# Side-chain replacements in a minibinder for a Knr4/Smi1-like protein

The target is a bacterial Knr4/Smi1-like domain-containing protein.

Target sequence: MRNYDFIIENLEHKFYSVSSSSVQEAELELELAFPKELLEFYNEVGCGFIKGSKGNINRLMDPISVRDFRMKEYDYEFYPDIDLYDDLEDELIFFEVDETVLMSIKVTGEDISPIFYNETKIANSLYEFLQLMSKDDNYYLALTKQN

Starting minibinder: MLHLLYEILYVLEMFMEDNRENGEDPEKDEQFEKVIAKVEKMIEKAEEEGDDGVDSDDVDEVLELMEELAAMFDNRFARIIRVLIKRLARRASR

Predicted complex (target, then binder):
């Protein structure tokens, strides 16, 4: 059902292993558990970059970067307008399309987690999101215009 | 540290490919290759030894190389590279 060969077998994508200790450290400091679907992705594939349009890095963030963003530390201490993300109580910023476009994953106890850009749900699951981004890393723009 | 270096490498390779597609400039290509080679060595050290494997001399050298690369551009690429320079310098100081 979840088959990430479309990422793993495409050598243009660059993914790196995620250690269980980095996940444990991040969850402890955040005082929350990562969504199950994200944990499974970290374990089966890792974190890294989906090849797409020029200028888009399409980064699925490692657990420590997810923690750092929410805590406003290190690389994100001076991120522009980071306080706008303070109200994301049940979502985690986990994906960077570019330096200004960030996407979140809903923190849920269920097996799948919806993905959001701002207030717009752009995918029903992480798996669907990654399939869509792998085909067209700008697909979400049409969804935000339809609102 | 390690994931910041991964991001830097990805950005550098993207910009190098763009430079090659938009009219080859050998001087820029050479600088890209220098910076990428240094970043790749730092990544190897961090993967083998943890972040402590990357010392302050490595960071100072790659920051200088990145500054020289950024100076060769007057566009969004230079801005992005300079943001990465600041992030790397701040992380190394902690």
């Amino acid at each position: 059902m979840r088959n990430y060969d479309f990422i793993i077998e495409n050598l243009e994508h660059k993914f790196y292993s995620v250690s269980s200790s980095s996940v444990q450290e991040a969850e402890l400091e955040l005082e929350l558990a990562f969504p199950k679907e994200l944990l499974e992705f970290y374990n089966e594939v890792g974190c890294g970059f989906i090849k797409g349009s020029k200028g888009n890095i399409n980064r699925l963030m490692d657990p420590i970067s997810v923690r750092d963003f929410r805590m406003k530390e290190y690389d994100y201490e001076f991120y522009p307008d980071i306080d706008l993300y303070d109200d994301l109580e049940d979502e985690l910023i986990f994906f960077e399309v570019d330096e200004t476009v960030l996407m979140s994953i809903k923190v849920t106890g269920e097996d799948i987690s919806p993905i959001f850009y701002n207030e717009t749900k752009i995918a029903n699951s992480l798996y669907e999101f990654l399939q869509l981004m792998s085909k067209d890393d700008n697909y979400y723009l049409a969804l935000t215009k339809q609102n | 540290m390690l994931h910041l270096l991964y991001e830097i490498l990805y950005v550098l390779e993207m910009f190098m490919e763009d430079n090659r597609e938009n009219g080859e400039d050998p001087e820029k290509d050479e600088q890209f290759e220098k910076v990428i080679a240094k970043v790749e060595k730092m990544i190897e050290k961090a993967e083998e030894e943890g972040d402590d494997g990357v010392d302050s001399d490595d960071v100072d050298e790659v920051l200088e190389l990145m500054e020289e690369l950024a100076a060769m551009f007057d566009n969004r690429f230079a801005r992005i590279i300079r943001v990465l320079i600041k992030r790397l310098a701040r992380r190394a100081s902690r």

All structures and binding outcomes described here were predicted by computation, and none was measured.

## Along helices 1 and 4

Round 1 tried R90A in the binder's helix 4, and the design scored above the starting one. Arginine had packed against target F78, and alanine kept that contact with only a methyl group, so a long, charged side chain was apparently unnecessary there. Elsewhere, binder R76 gained a hydrogen bond to the backbone of target G55 and binder V83 met target P80, while binder D18 lost its salt bridge to target K54. The R90A design became the running best.

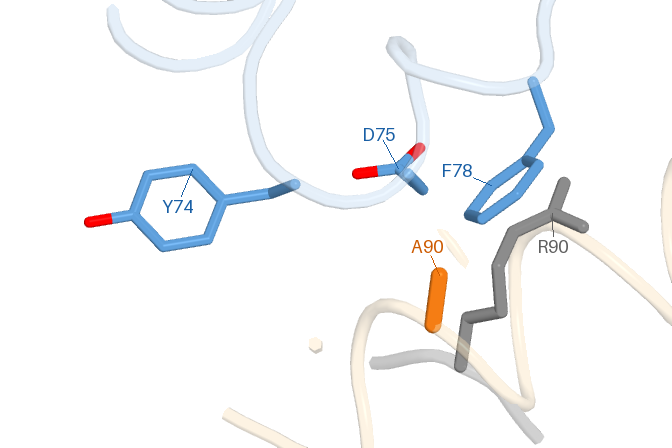
R90A beside target Y74, D75 and F78, with the old side chain in gray, the new one in orange and target residues in blue. Throughout, dashed lines are the polar contacts of just the one model drawn; the text follows the consensus of the predictions, so the two can differ.

In round 2, Y10W+R87H left predicted affinity about level with the running best. In helix 1, Y10 had rested on target K14, F49 and I57, whereas tryptophan lay against target Y16. In helix 4, histidine still packed against target D75 and Y76, with a hydrogen bond to D75 in place of arginine's salt bridge. It lost the hydrogen bond to Y76 but also removed a positive charge from near target R59. Because the binder sat in a different pose, these shifts could not be read as purely local effects. Neither replacement was kept.

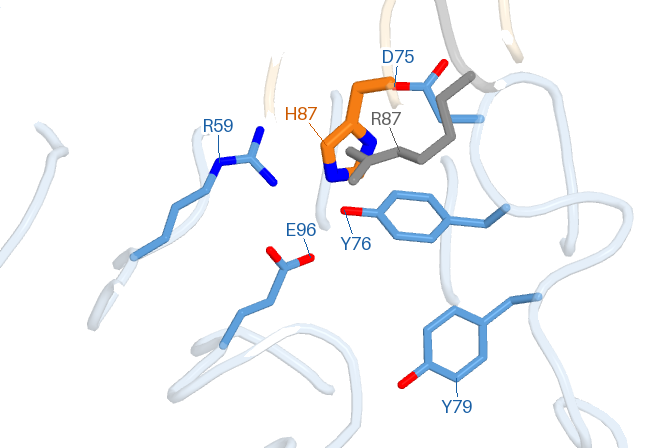
R87H with target R59, D75, Y76, Y79 and E96.

Round 3 paired M14Q+D18Y in helix 1, and predicted affinity fell sharply. Methionine had lain against target G55 and I57, while glutamine made a hydrogen bond to target K51. Tyrosine packed against target K54, which the aspartate had only grazed, and binder Y6 lost touch with target F49. Giving up nonpolar packing may have cost more than the new contacts returned, though the two replacements were not tested apart. Both were dropped.

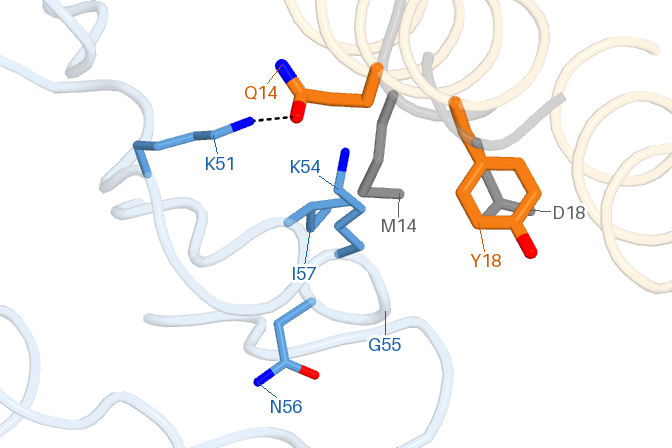
M14Q+D18Y with target K51, K54, G55, N56 and I57.

The design from round 4, Y10V+A90Y, scored far below the running best. It could not be placed on the target with confidence, so there were no new contacts to interpret. Valine may have been too short to cover target K14, F49 and I57 as Y10 had, or tyrosine too bulky where A90 met target F78. Either could have contributed, and the pair was discarded.

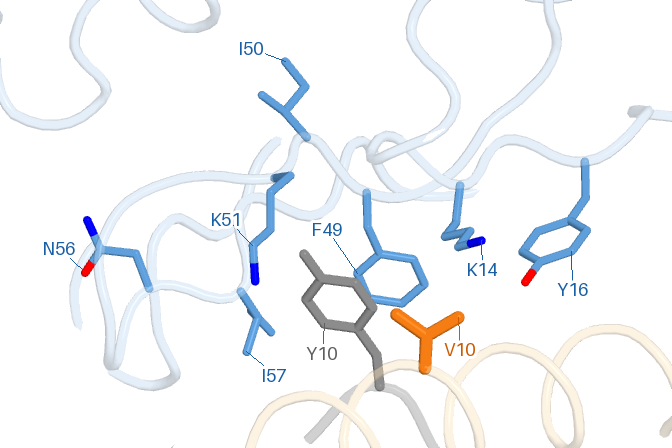
Y10V among target residues including K14, Y16, F49 and I57.

With L4Q+R87Q in round 5, the design was predicted to bind much worse. In helix 1, Q4 kept leucine's packing against target D75 and added a hydrogen bond. Q87 bonded to the backbone of the same aspartate, but lacked arginine's salt bridge and its contacts with target Y76. Farther away, binder Y6 parted from target F49, and binder R76 lost its bonds to target G55 and D98. The new hydrogen bonds apparently did not offset this wider loosening, which could not be assigned to either replacement. The running best stayed as it was.

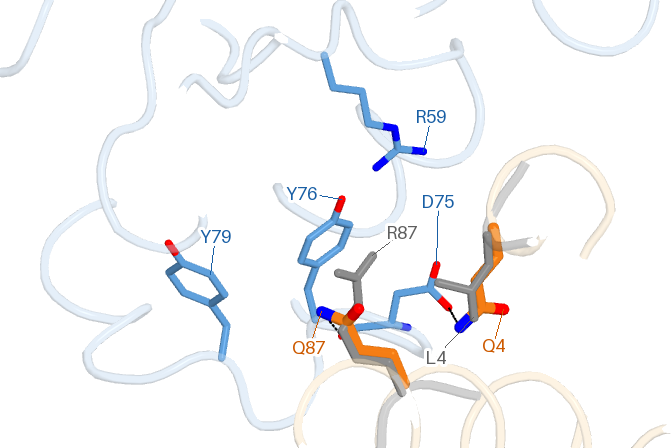
L4Q+R87Q with target R59, D75, Y76 and Y79.

## The first turns of helix 1

Round 6 introduced Y6R, which was disfavored by the calculation. Tyrosine had packed against both Y16 and F49 of the target, but arginine reached only Y16. Binder D18 regained its salt bridge to target K54, without making up the difference. A flat ring probably suited this aromatic patch better than a flexible, charged chain, and Y6 was retained.

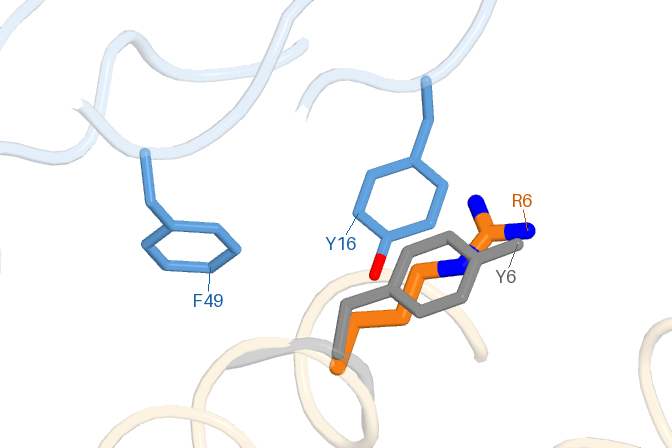
Y6R against target Y16 and F49.

Predicted affinity fell steeply in round 7 with H3R+E21D. Binder H3 had packed against target D62, and binder E21 had formed a salt bridge with target K54. The new design had no reliable pose, so neither a longer side chain at position 3 nor a shorter acid at position 21 could be singled out as the cause. Both were set aside.

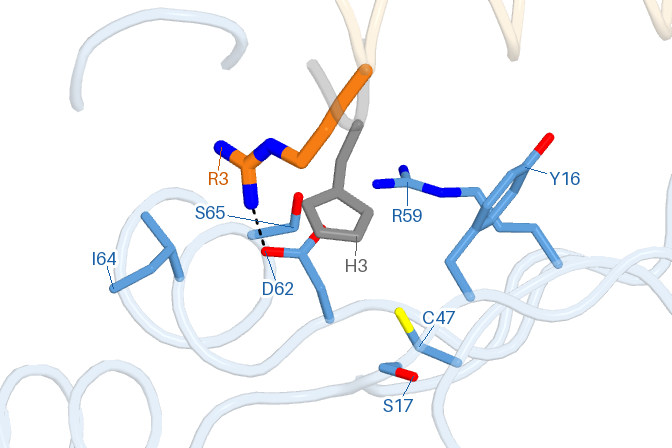
H3R among target residues including Y16, C47, R59 and D62.

H3K, made alone in round 8, scored far below the running best. Again the binding pose was too uncertain to analyze. Lysine might seem a natural partner for target D62, but target R59 was also nearby, and a long, positively charged side chain may have fitted poorly in these mixed surroundings. Histidine stayed.

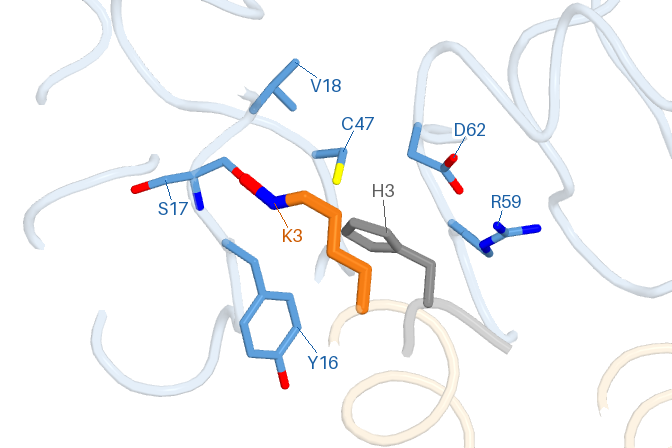
H3K among target residues including Y16, C47, R59 and D62.

After E7T in round 9, predicted affinity rose. Glutamate had formed a salt bridge with target R59, but it also lay close to the like charge of target E96. Threonine gave up the bridge and packed against target F49. A small, neutral side chain plausibly relieved the repulsion while offering nonpolar surface to the ring. Along the helix, binder M14 moved from target I57 to K54, and binder D18 replaced E21 as that lysine's salt-bridge partner. Binder R76 lost its bridge to target E99. E7T joined R90A in the running best.

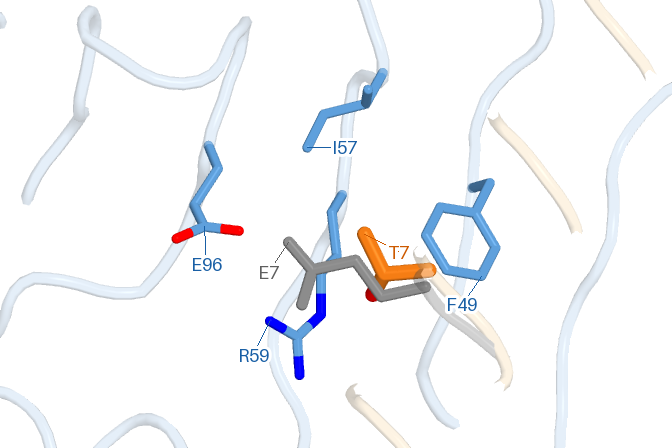
E7T with target F49, I57, R59 and E96.

## Helix 1 and the end of helix 4

Round 10 tested R20Q in helix 1, and the design was predicted to bind about as well as the running best. Neither arginine nor glutamine made a lasting contact with the target, which probably explained the indifference. Binder R94 lost its packing against target Y74 at no evident cost. The replacement was not carried forward.

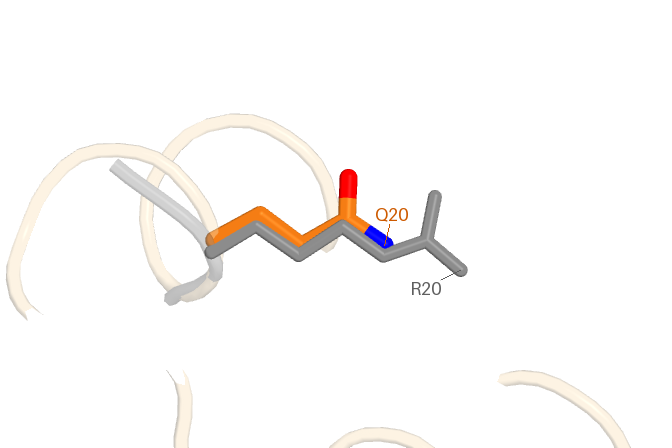
R20Q, with no target residue near enough to be drawn.

Y6I, in round 11, was predicted to bind worse. Isoleucine touched target Y16 and F49 just as tyrosine had, so the contacts alone did not explain the loss. Together with Y6R, the result suggested that the shape or aromatic character of the ring mattered, beyond simply being hydrophobic. Tyrosine was kept.

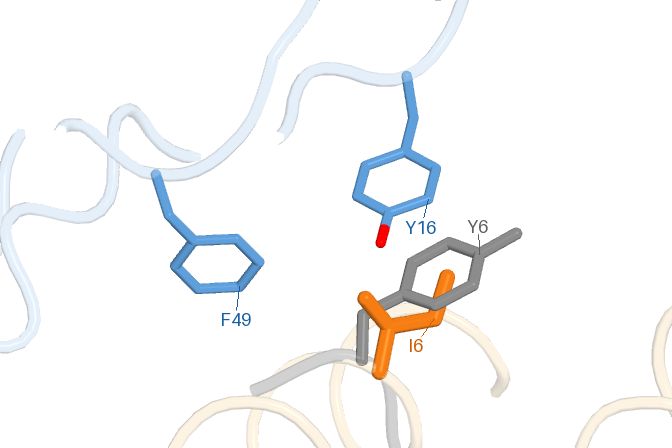
Y6I against target Y16 and F49.

In round 12, R91H in helix 4 was neither favored nor disfavored by the calculation. Arginine had formed salt bridges with target D68 and D75 and packed against target Y74. Histidine kept the packing and made a hydrogen bond to D75. The salt bridges thus seemed dispensable, perhaps because charge pairs near solvent often repay little more than the cost of shedding water. The running best was unchanged.

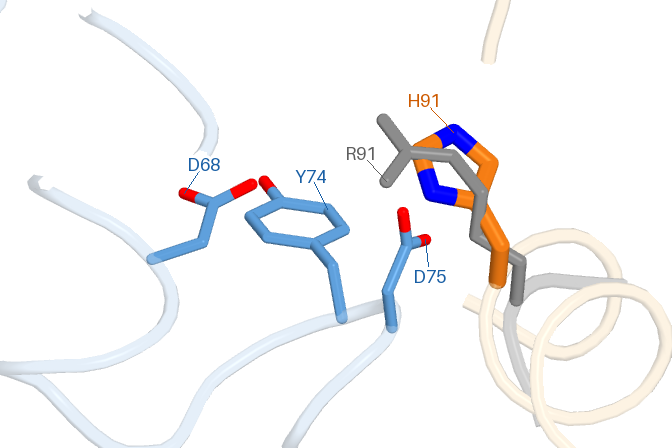
R91H with target D68, Y74 and D75.

Round 13 brought L4Y in helix 1, and predicted affinity dropped a long way. Leucine had packed against target D75, which tyrosine hardly reached. Binder M14, R76 and V83 also lost their packing against target K54, G55 and E99, respectively, although binder E21 recovered its salt bridge to K54. The larger ring may have disturbed how both helices sat on the target. L4 remained.

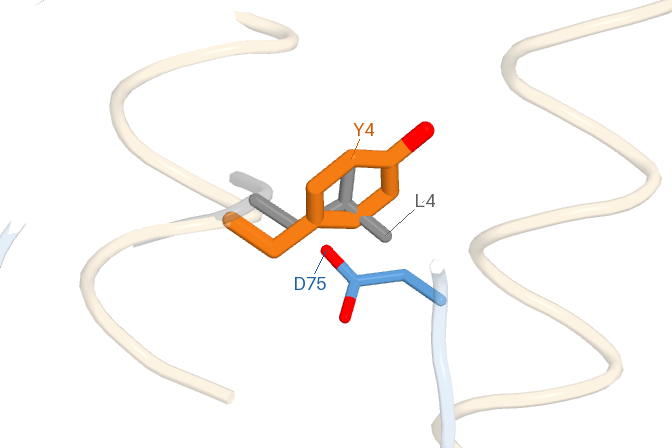
L4Y beside target D75.

## Helix 4 and the loop beyond it

The design from round 14, I80L+R91N, scored above the running best. I80 had packed against target G55, whereas leucine packed against target E99. Binder R76 likewise gave up its packing on G55 and regained a salt bridge with E99. Asparagine at position 91 traded arginine's salt bridges and its contact with target Y74 for a hydrogen bond to target D75, the partner histidine had also bonded to. Helix 4 may have settled more comfortably, but neither replacement could be credited alone. Both entered the running best.

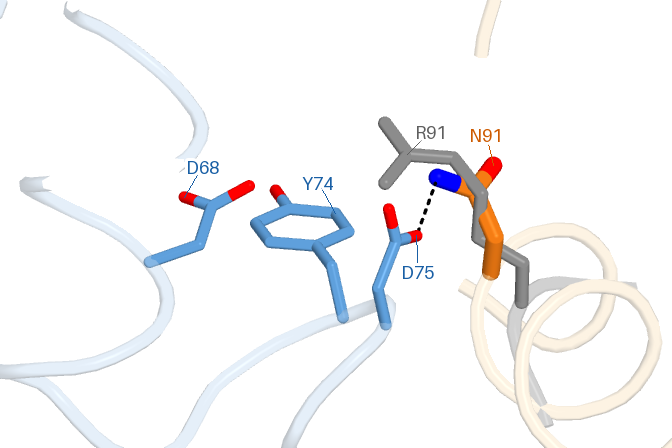
R91N with target D68, Y74 and D75.

With H3Q+R94Y in round 15, predicted affinity held roughly steady. Glutamine packed against target D62 as histidine had, which suggested that position 3 could accept a neutral, polar side chain. In the binder's terminal loop, R94 had packed against target Y74 and formed a salt bridge with target E77. Tyrosine spread across target E73, Y74 and E77, with hydrogen bonds to E77 and the Y74 backbone. Binder R87 also no longer sat close to target R59. These richer contacts brought no net gain, and the pair was not adopted.

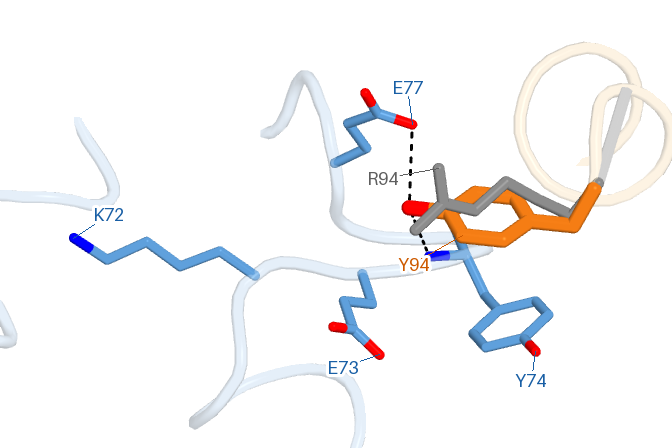
R94Y with target K72, E73, Y74 and E77.

## What this target wants from a binder

The best design overall came from round 14 and carried E7T+I80L+R90A+R91N. It was predicted to bind far better than the starting design, with a confidently modelled interface.

Final sequence: MLHLLYTILYVLEMFMEDNRENGEDPEKDEQFEKVIAKVEKMIEKAEEEGDDGVDSDDVDEVLELMEELAAMFDNRFARLIRVLIKRLAANASR

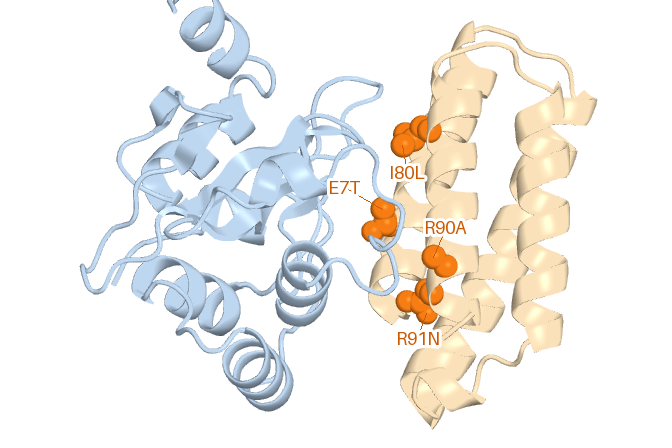
The final complex, with the target in pale blue, the binder in pale orange and the side chains that differ from the start as orange spheres.

On helix 1, the predictions favored tyrosine at position 6 against target Y16 and F49, leucine at position 4 against target D75, and small, neutral threonine at position 7, which in the final model touched target F49 and hydrogen-bonded to target R59. Binder Y10 and V11 covered target I57, while M14 and D18 held target K54, although none of these was tested alone. Histidine suited position 3, and glutamine was tolerated there as part of a pair.

On helix 4, they favored alanine at position 90 against target F78 and, in combination, leucine at position 80 against target E99 with asparagine at position 91 bonding to target D75. The retained binder R76 formed salt bridges with target D98 and E99, and binder R87 with target E96.

The calculations argued against lysine, and possibly arginine, at position 3, tyrosine at position 4, glutamate at position 7 near target E96, and arginine or isoleucine at position 6. Overall, they favored well-fitted packing and compact neutral side chains at several sites, even at the price of a salt bridge.